# Tuning a minibinder against a Tsukamurella ocularis endonuclease domain

The target was an endonuclease domain-containing protein from Tsukamurella ocularis.

Target sequence: MRAVLAEADGGAESPPETHVRLLLHRAGLTTFATQIVIDGGRYRLDLGAQACKVAVEYDGRDHADPAQQSLDATRRNTLRHEYGWEVIVVTAKILAEGSDELLRQVRSALDGRAAAAA

Starting binder: MSAADDIPEEEFERRRREIKRHPELYDDLFAFLDRVGAEDIYDAALAEFAPAFAAGSEELLERANDHFLRRRIRLWVEDERRRQ

In silico complex, binder last:
Amino acid sequence: MRAVLAEADGGAESPPETHVRLLLHRAGLTTFATQIVIDGGRYRLDLGAQACKVAVEYDGRDHADPAQQSLDATRRNTLRHEYGWEVIVVTAKILAEGSDELLRQVRSALDGRAAAAA
Amino acid sequence: MSAADDIPEEEFERRRREIKRHPELYDDLFAFLDRVGAEDIYDAALAEFAPAFAAGSEELLERANDHFLRRRIRLWVEDERRRQ
Repeated sequence: MRAVLAEADGGAESPPETHVRLLLHRAGLTTFATQIVIDGGRYRLDLGAQACKVAVEYDGRDHADPAQQSLDATRRNTLRHEYGWEVIVVTAKILAEGSDELLRQVRSALDGRAAAAA
Repeated sequence: MSAADDIPEEEFERRRREIKRHPELYDDLFAFLDRVGAEDIYDAALAEFAPAFAAGSEELLERANDHFLRRRIRLWVEDERRRQ
């Protein structure tokens, strides 16, 4: 039933997600793409750098119900611990304070993954 | 790479619907801008997105997003016409 409720309206085009991608692109971080599919479609990332397994997700929900919050946390922990992705969660607060913190976290993640691979 | 703002609204809306049906085209528009070196379009978009987000206005964010998409689609269409 959940798959039937999945919207085909292109969430990758939401204004906050466009803003995040634009900030990354303008900073020269151009390897991020949409529609990263993991485990045959069991998980989908809105924005990710496949080679380094770094994802950036915008979370603009303020008073999301606790059940949905728990599901999102479980999903992100699974992506981290079972599929090896670094998942950076970007909040409205982080974006309102400017792009420097976002870029610092993303660059730190990319640098750490490149160093580990060496 | 500025062109006149005269792409017909009907053509813009057709292309916008196509991108919504085929989200990979959204990525293609970014790759296209990188190929043609249109960083001024990125800068213009950020100049609209940042204050809209700081104001917490969904309406201004939607406008910024629409303007950015319009600029990319216009440049894309002009490139197609040159290649024909």

All structures and binding effects described here were computed, and none was measured.

## The target helix from Pro15 to Arg26

Trial 1 made the swap E62A in binder helix 4, where Glu62 only grazed the target's Pro15. The swap was predicted to be neutral and was not kept. Alanine grazed the same proline, suggesting that the glutamate contributed little.

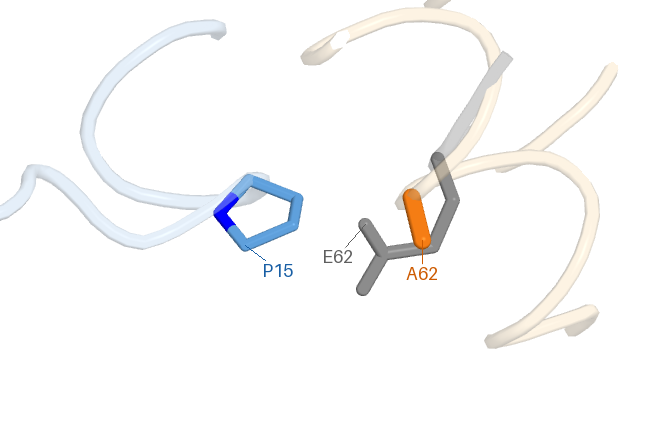
E62A near target Pro15, with the old side chain in gray, the new one in orange and target residues in blue. In every panel, a dashed line is a polar contact in that particular model; the description keeps to bonds found in a majority of the models.

Trial 2 tried F30H in binder helix 2, where Phe30 lay against target Arg21 and His25. Predicted binding was reduced, so the starting binder remained the best design so far. Histidine still touched Arg21 and hydrogen-bonded to it and to target Glu13, which also gained a salt bridge from binder Arg72. The His25 contact was gone, however, and the new polar bonds apparently did not make up for losing a nonpolar ring.

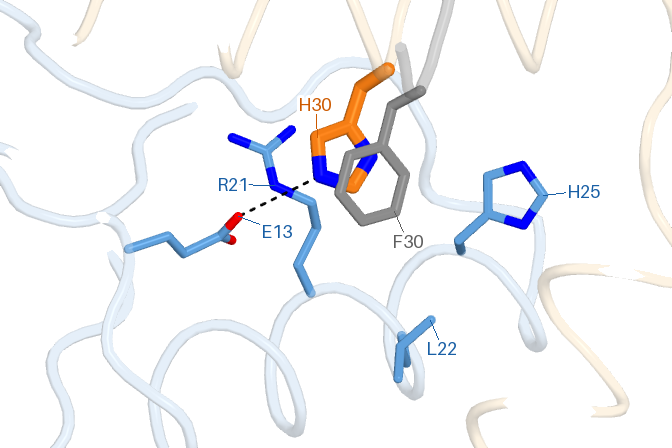
F30H with target Glu13, Arg21, Leu22 and His25.

In trial 3, F49H replaced a ring in binder helix 3 that rested on target Pro15, Thr18, His19 and Leu22. This was predicted to be severely damaging and was dropped. No reliable bound arrangement emerged. Histidine's ring nitrogens need hydrogen-bond partners, which probably made it a poor fit for this largely nonpolar spot.

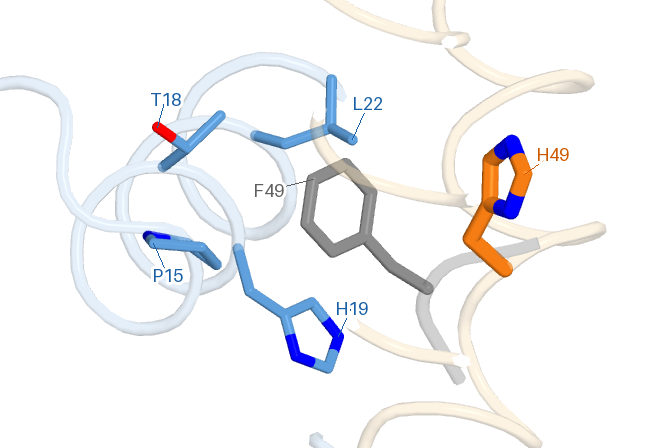
F49H laid onto the earlier design's pose, with target Pro15, Thr18, His19 and Leu22.

Trial 4, F68T, changed the helix 4 residue that covered target Thr18 and Leu22. Predicted binding was sharply reduced, and the swap was discarded. The binder could no longer be placed with confidence, likely because a short, polar threonine could not span the surface the ring had covered.

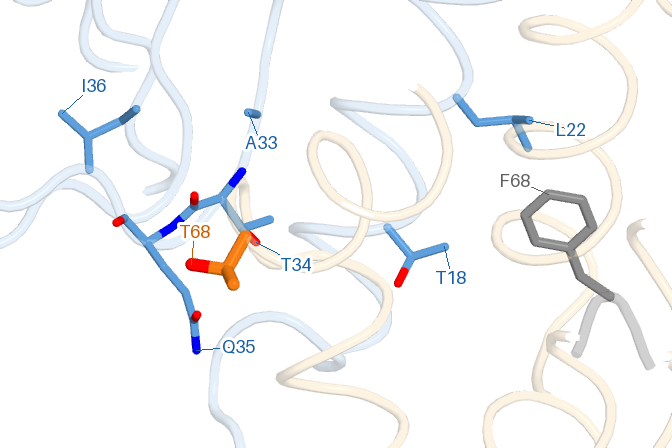
F68T laid onto the earlier design's pose, with target Thr18, Leu22 and Ala33 to Ile36.

Binder Asp43, in helix 3, formed a salt bridge with target Arg26, and trial 5 swapped it for tyrosine (D43Y). The change was predicted to be strongly deleterious, so Asp43 stayed. The variant's position on the target was uncertain. Tyrosine can stack against arginine, but it is bulky and lacks the negative charge, and either difference may have mattered.

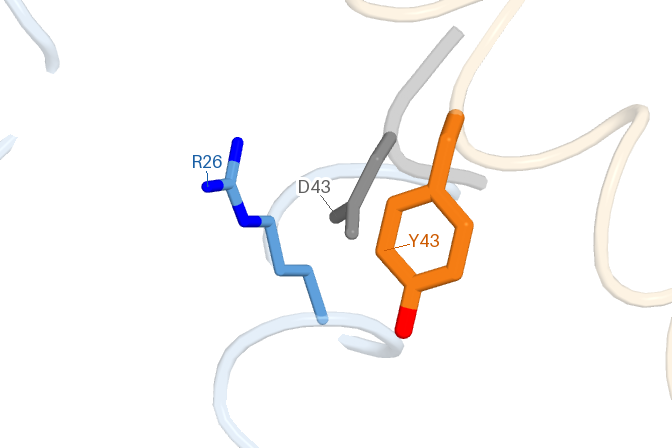
D43Y with target Arg26.

Trial 6 put leucine (F49L) in place of the ring lying across target Pro15, Thr18, His19 and Leu22. This swap was predicted to be very damaging and was set aside. It gave no dependable complex. Read with F49H, it suggested that neither a ring nor hydrophobicity was enough alone, and that the site preferred a broad, flat, nonpolar face.

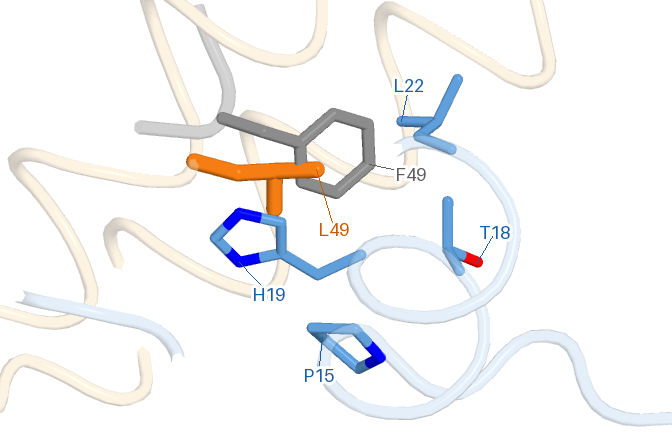
F49L with target Pro15, Thr18, His19 and Leu22.

## Around the target's His25 and His19

Trial 7 was D34N in binder helix 2, where Asp34 leaned on target His25 and hydrogen-bonded to it. It was predicted to be deleterious and was not kept. Asparagine retained the hydrogen bond but rested against target Thr30 instead, while binder Asp27 lost a hydrogen bond to target Thr34. The two side chains are nearly the same size, so the missing charge was a plausible cause.

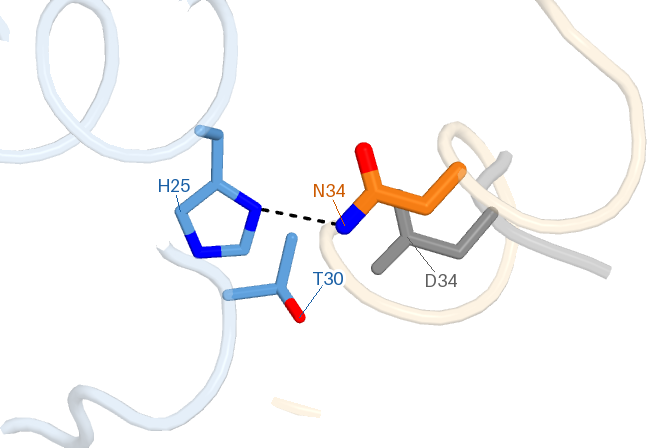
D34N with target His25 and Thr30.

In trial 8, F30G removed the binder side chain that lay along target Arg21 and His25. Predicted binding was greatly reduced, and Phe30 stayed. No trustworthy docked structure resulted. Glycine offers no side chain to bury and tends to loosen helices, which could explain why it cost more than histidine had.

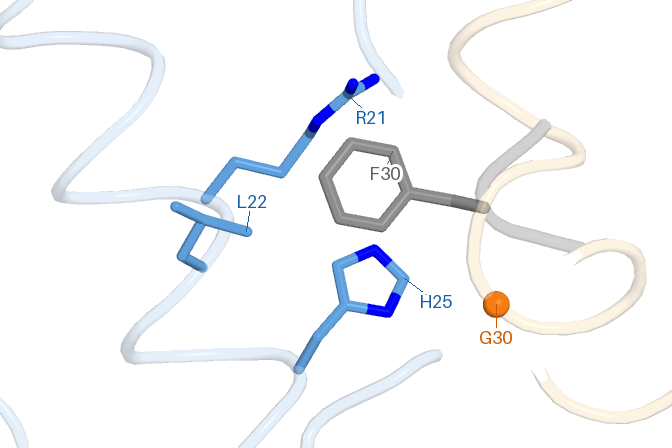
F30G with target Arg21, Leu22 and His25.

Trial 9 made the swap A50L in binder helix 3, where Ala50 just brushed target His19. The prediction was strongly deleterious, and the starting binder remained the best design so far. The variant had no well-defined position on the target. There was probably too little room for leucine, a reminder that a light contact need not mean an empty pocket.

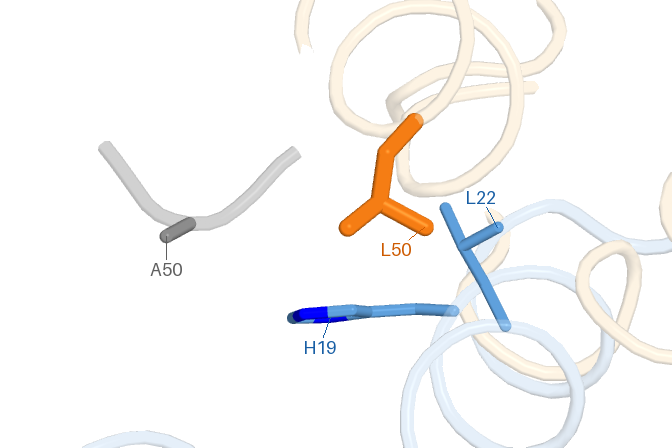
A50L laid onto the earlier design's pose, with target His19 and Leu22.

## The target's Ala8 to Thr18 stretch

Trial 10, K20F, changed a lysine in binder helix 1 that made only faint contact with target Ala8 and Glu13. It was predicted to be damaging and was dropped. The ring settled against target Asp9 and Ala12, and binder Leu61 reached target Pro15, but binder Asp27 lost a hydrogen bond to target Thr34. An acidic loop may simply have been a poor home for phenylalanine.

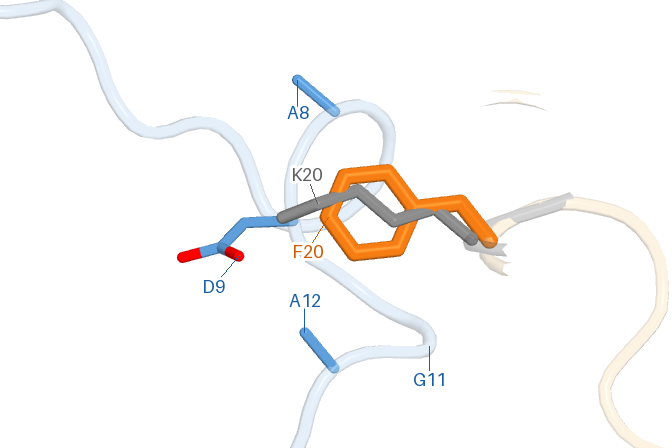
K20F with target Ala8, Asp9, Gly11 and Ala12, the old binder laid onto the new pose.

In trial 11, N65L replaced a residue in binder helix 4 that touched target Pro15 and hydrogen-bonded to Thr18 and the backbone of Glu13. The swap was predicted to be beneficial, and this variant became the best design so far. Leucine gave up the hydrogen bonds and nestled against Pro15 and Thr18, while binder Leu61 also met Pro15. Covering the proline ring and threonine methyl with nonpolar atoms was probably worth more than bonds that water could also supply.

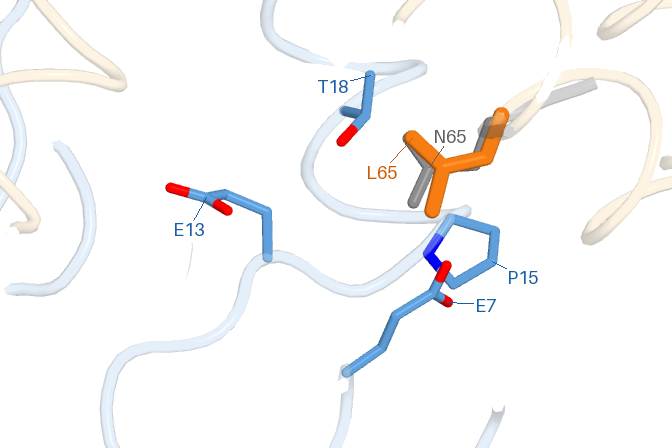
N65L with target Glu7, Glu13, Pro15 and Thr18.

Trial 12 added K20R to the Leu65 design, in which binder Lys20 skimmed target Ala8, Asp9 and Gly10. Predicted binding was much reduced, and the lysine stayed. Arginine only brushed target Ala12 and Glu13. Binder Tyr42 gained a hydrogen bond to target His25 and binder Phe53 reached target Pro16, while binder Asp34 and Glu39 lost touch with target Thr30 and Arg26, respectively. These shifts did not readily explain so large a penalty.

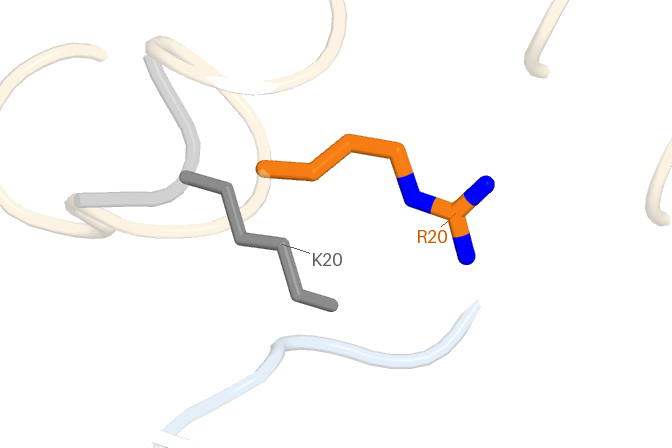
K20R with the old binder laid onto the new pose, and no target residue close enough to draw.

## From the target's His25 across to Ala96

Trial 13 made D34N in the Leu65 design, where binder Asp34 hydrogen-bonded to target His25 and lay against both His25 and Thr30. Here it was predicted to be strongly deleterious and was discarded. Asparagine kept the hydrogen bond and the Thr30 contact but no longer sat snugly on His25. That again pointed to a preference for the carboxylate, though the contacts did not explain the steeper cost.

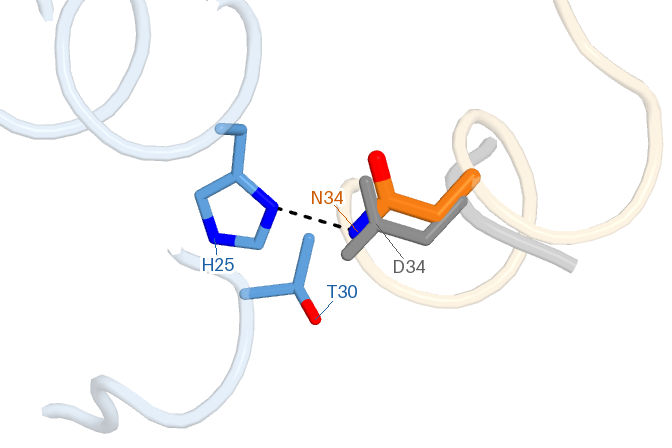
D34N with target His25 and Thr30.

Trial 14 tried F53D in binder helix 3, where Phe53 occupied a patch formed by target His19, Tyr58, Ala92, Leu95 and Ala96. It was predicted to be highly damaging and was not kept. No credible binding mode was found. Aspartate would have left much of this mostly hydrophobic patch uncovered while pressing a charge into it.

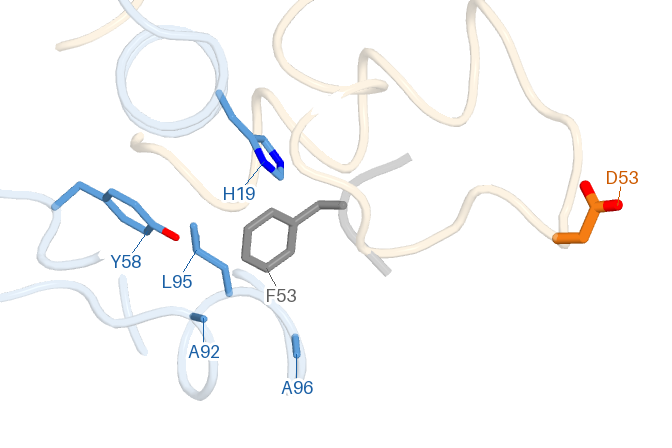
F53D laid onto the earlier design's pose, with target His19, Tyr58, Ala92, Leu95 and Ala96.

Binder Leu46, in helix 3, sat against target Leu22, Leu23 and Arg26, and trial 15 made it methionine (L46M). Predicted binding was sharply reduced, so Leu46 stayed. Methionine kept Leu22 and Leu23 but traded Arg26 for His19. Binder Tyr42 gained a hydrogen bond to target His25, whereas binder Tyr26 lost its bond to target Thr18, and the contacts from binder Asp34 to target Thr30 and from binder Glu39 to target Arg26 disappeared. Leucine's branched shape seemed to help seat the wider interface.

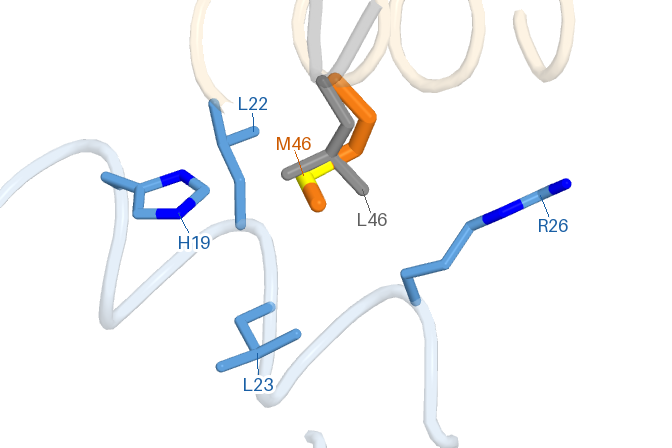
L46M with target His19, Leu22, Leu23 and Arg26.

In trial 16, F53E replaced the binder ring touching target His19, Tyr58, Ala92, Leu95 and Ala96. This was predicted to be severely deleterious and was dropped. As with aspartate, the complex could not be modelled reliably. Extra length did not help, which suggested that charge was the problem.

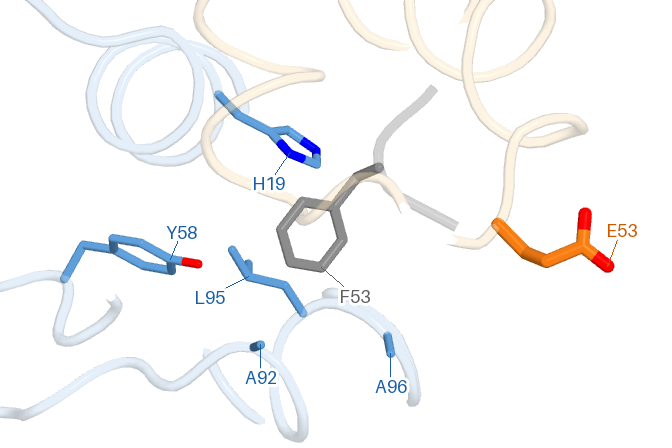
F53E laid onto the earlier design's pose, with target His19, Tyr58, Ala92, Leu95 and Ala96.

Trial 17, L46A, shortened the binder side chain that met target Leu22, Leu23 and Arg26. The swap was predicted to be very damaging, leaving the Leu65 variant as the best design so far. The binder's placement became uncertain, probably because alanine left a cavity. Together with L46M, this implied that both volume and shape mattered here.

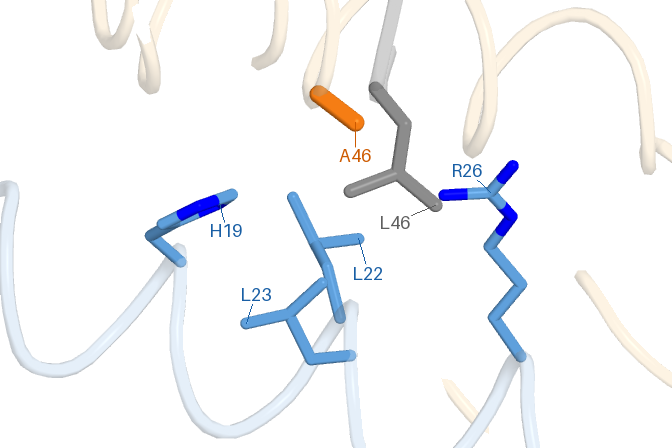
L46A with target His19, Leu22, Leu23 and Arg26.

Trial 18 reversed a charge with E62K, at the binder position that lightly touched target Pro15. Predicted binding was essentially unchanged, and the swap was not carried forward. Lysine made no lasting contact. Binder Phe53 reached target Pro16, binder Leu65 and Arg72 engaged target Glu13, and binder Pro23 and Asp27 eased away from target Gln35 and Thr34. As with alanine, position 62 appeared to matter little.

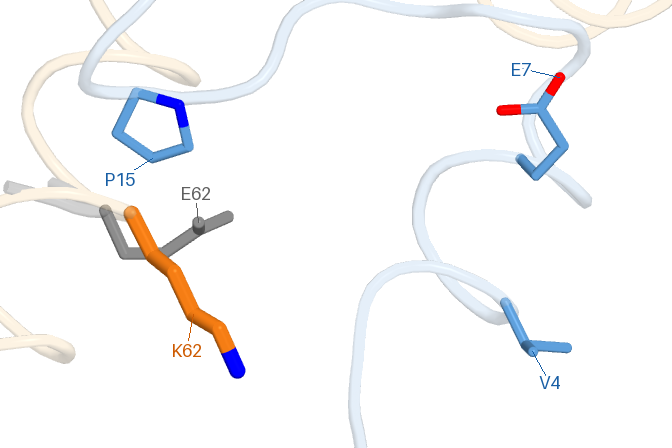
E62K with target Val4, Glu7 and Pro15.

Trial 19 made the swap F53M, where binder Phe53 contacted target His19, Tyr58, Ala92, Leu95 and Ala96. It was predicted to be advantageous and was kept. Methionine let go of Tyr58, picked up Pro16 and held the rest. Unlike the acidic replacements, it preserved a nonpolar surface, and its flexible chain may have followed the patch more closely than a rigid ring.

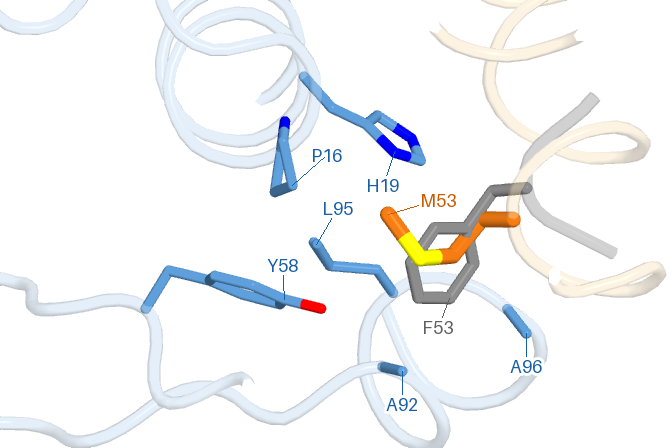
F53M with target Pro16, His19, Tyr58, Ala92, Leu95 and Ala96.

## What this target wants from a binder

The best design overall carried N65L and F53M. Its predicted binding was greatly improved over the start, and its interface was modelled with confidence.

Final binder: MSAADDIPEEEFERRRREIKRHPELYDDLFAFLDRVGAEDIYDAALAEFAPAMAAGSEELLERALDHFLRRRIRLWVEDERRRQ

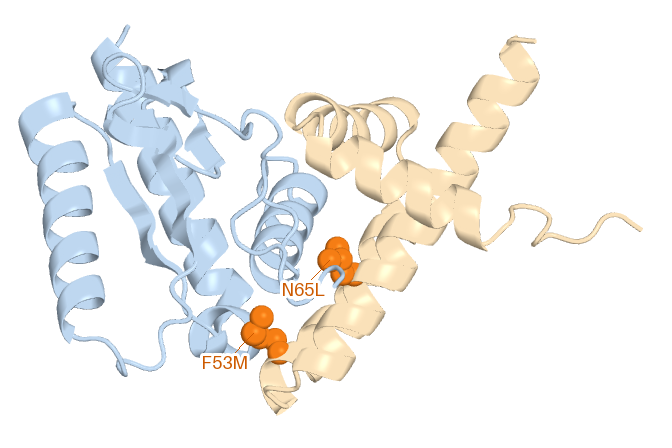
The final complex, with the target in pale blue, the binder in pale orange and the side chains that differ from the start as orange spheres.

The predictions favored close-fitting nonpolar cover along the target helix from Pro15 to Arg26. On the binder, that meant phenylalanine at 30, 49 and 68, and leucine at 46 against target Leu22 and Leu23. They also favored leucine at 65 over target Pro15 and Thr18, and methionine at 53 in the patch around target Leu95.

At the polar rim, they favored binder Asp34 beside target His25 and binder Asp43 paired with target Arg26. Binder Tyr26, Asp27, Glu39 and Tyr42 also made contacts but were never swapped, so their importance went untested. Position 62 tolerated both alanine and lysine.

The predictions argued against shrinking the large nonpolar residues to glycine or alanine, making them polar, putting an acid at 53, or enlarging Ala50. Even mild-looking swaps such as F49L, L46M, D34N and K20R were predicted to be costly, so similar chemistry was no guarantee of a similar fit.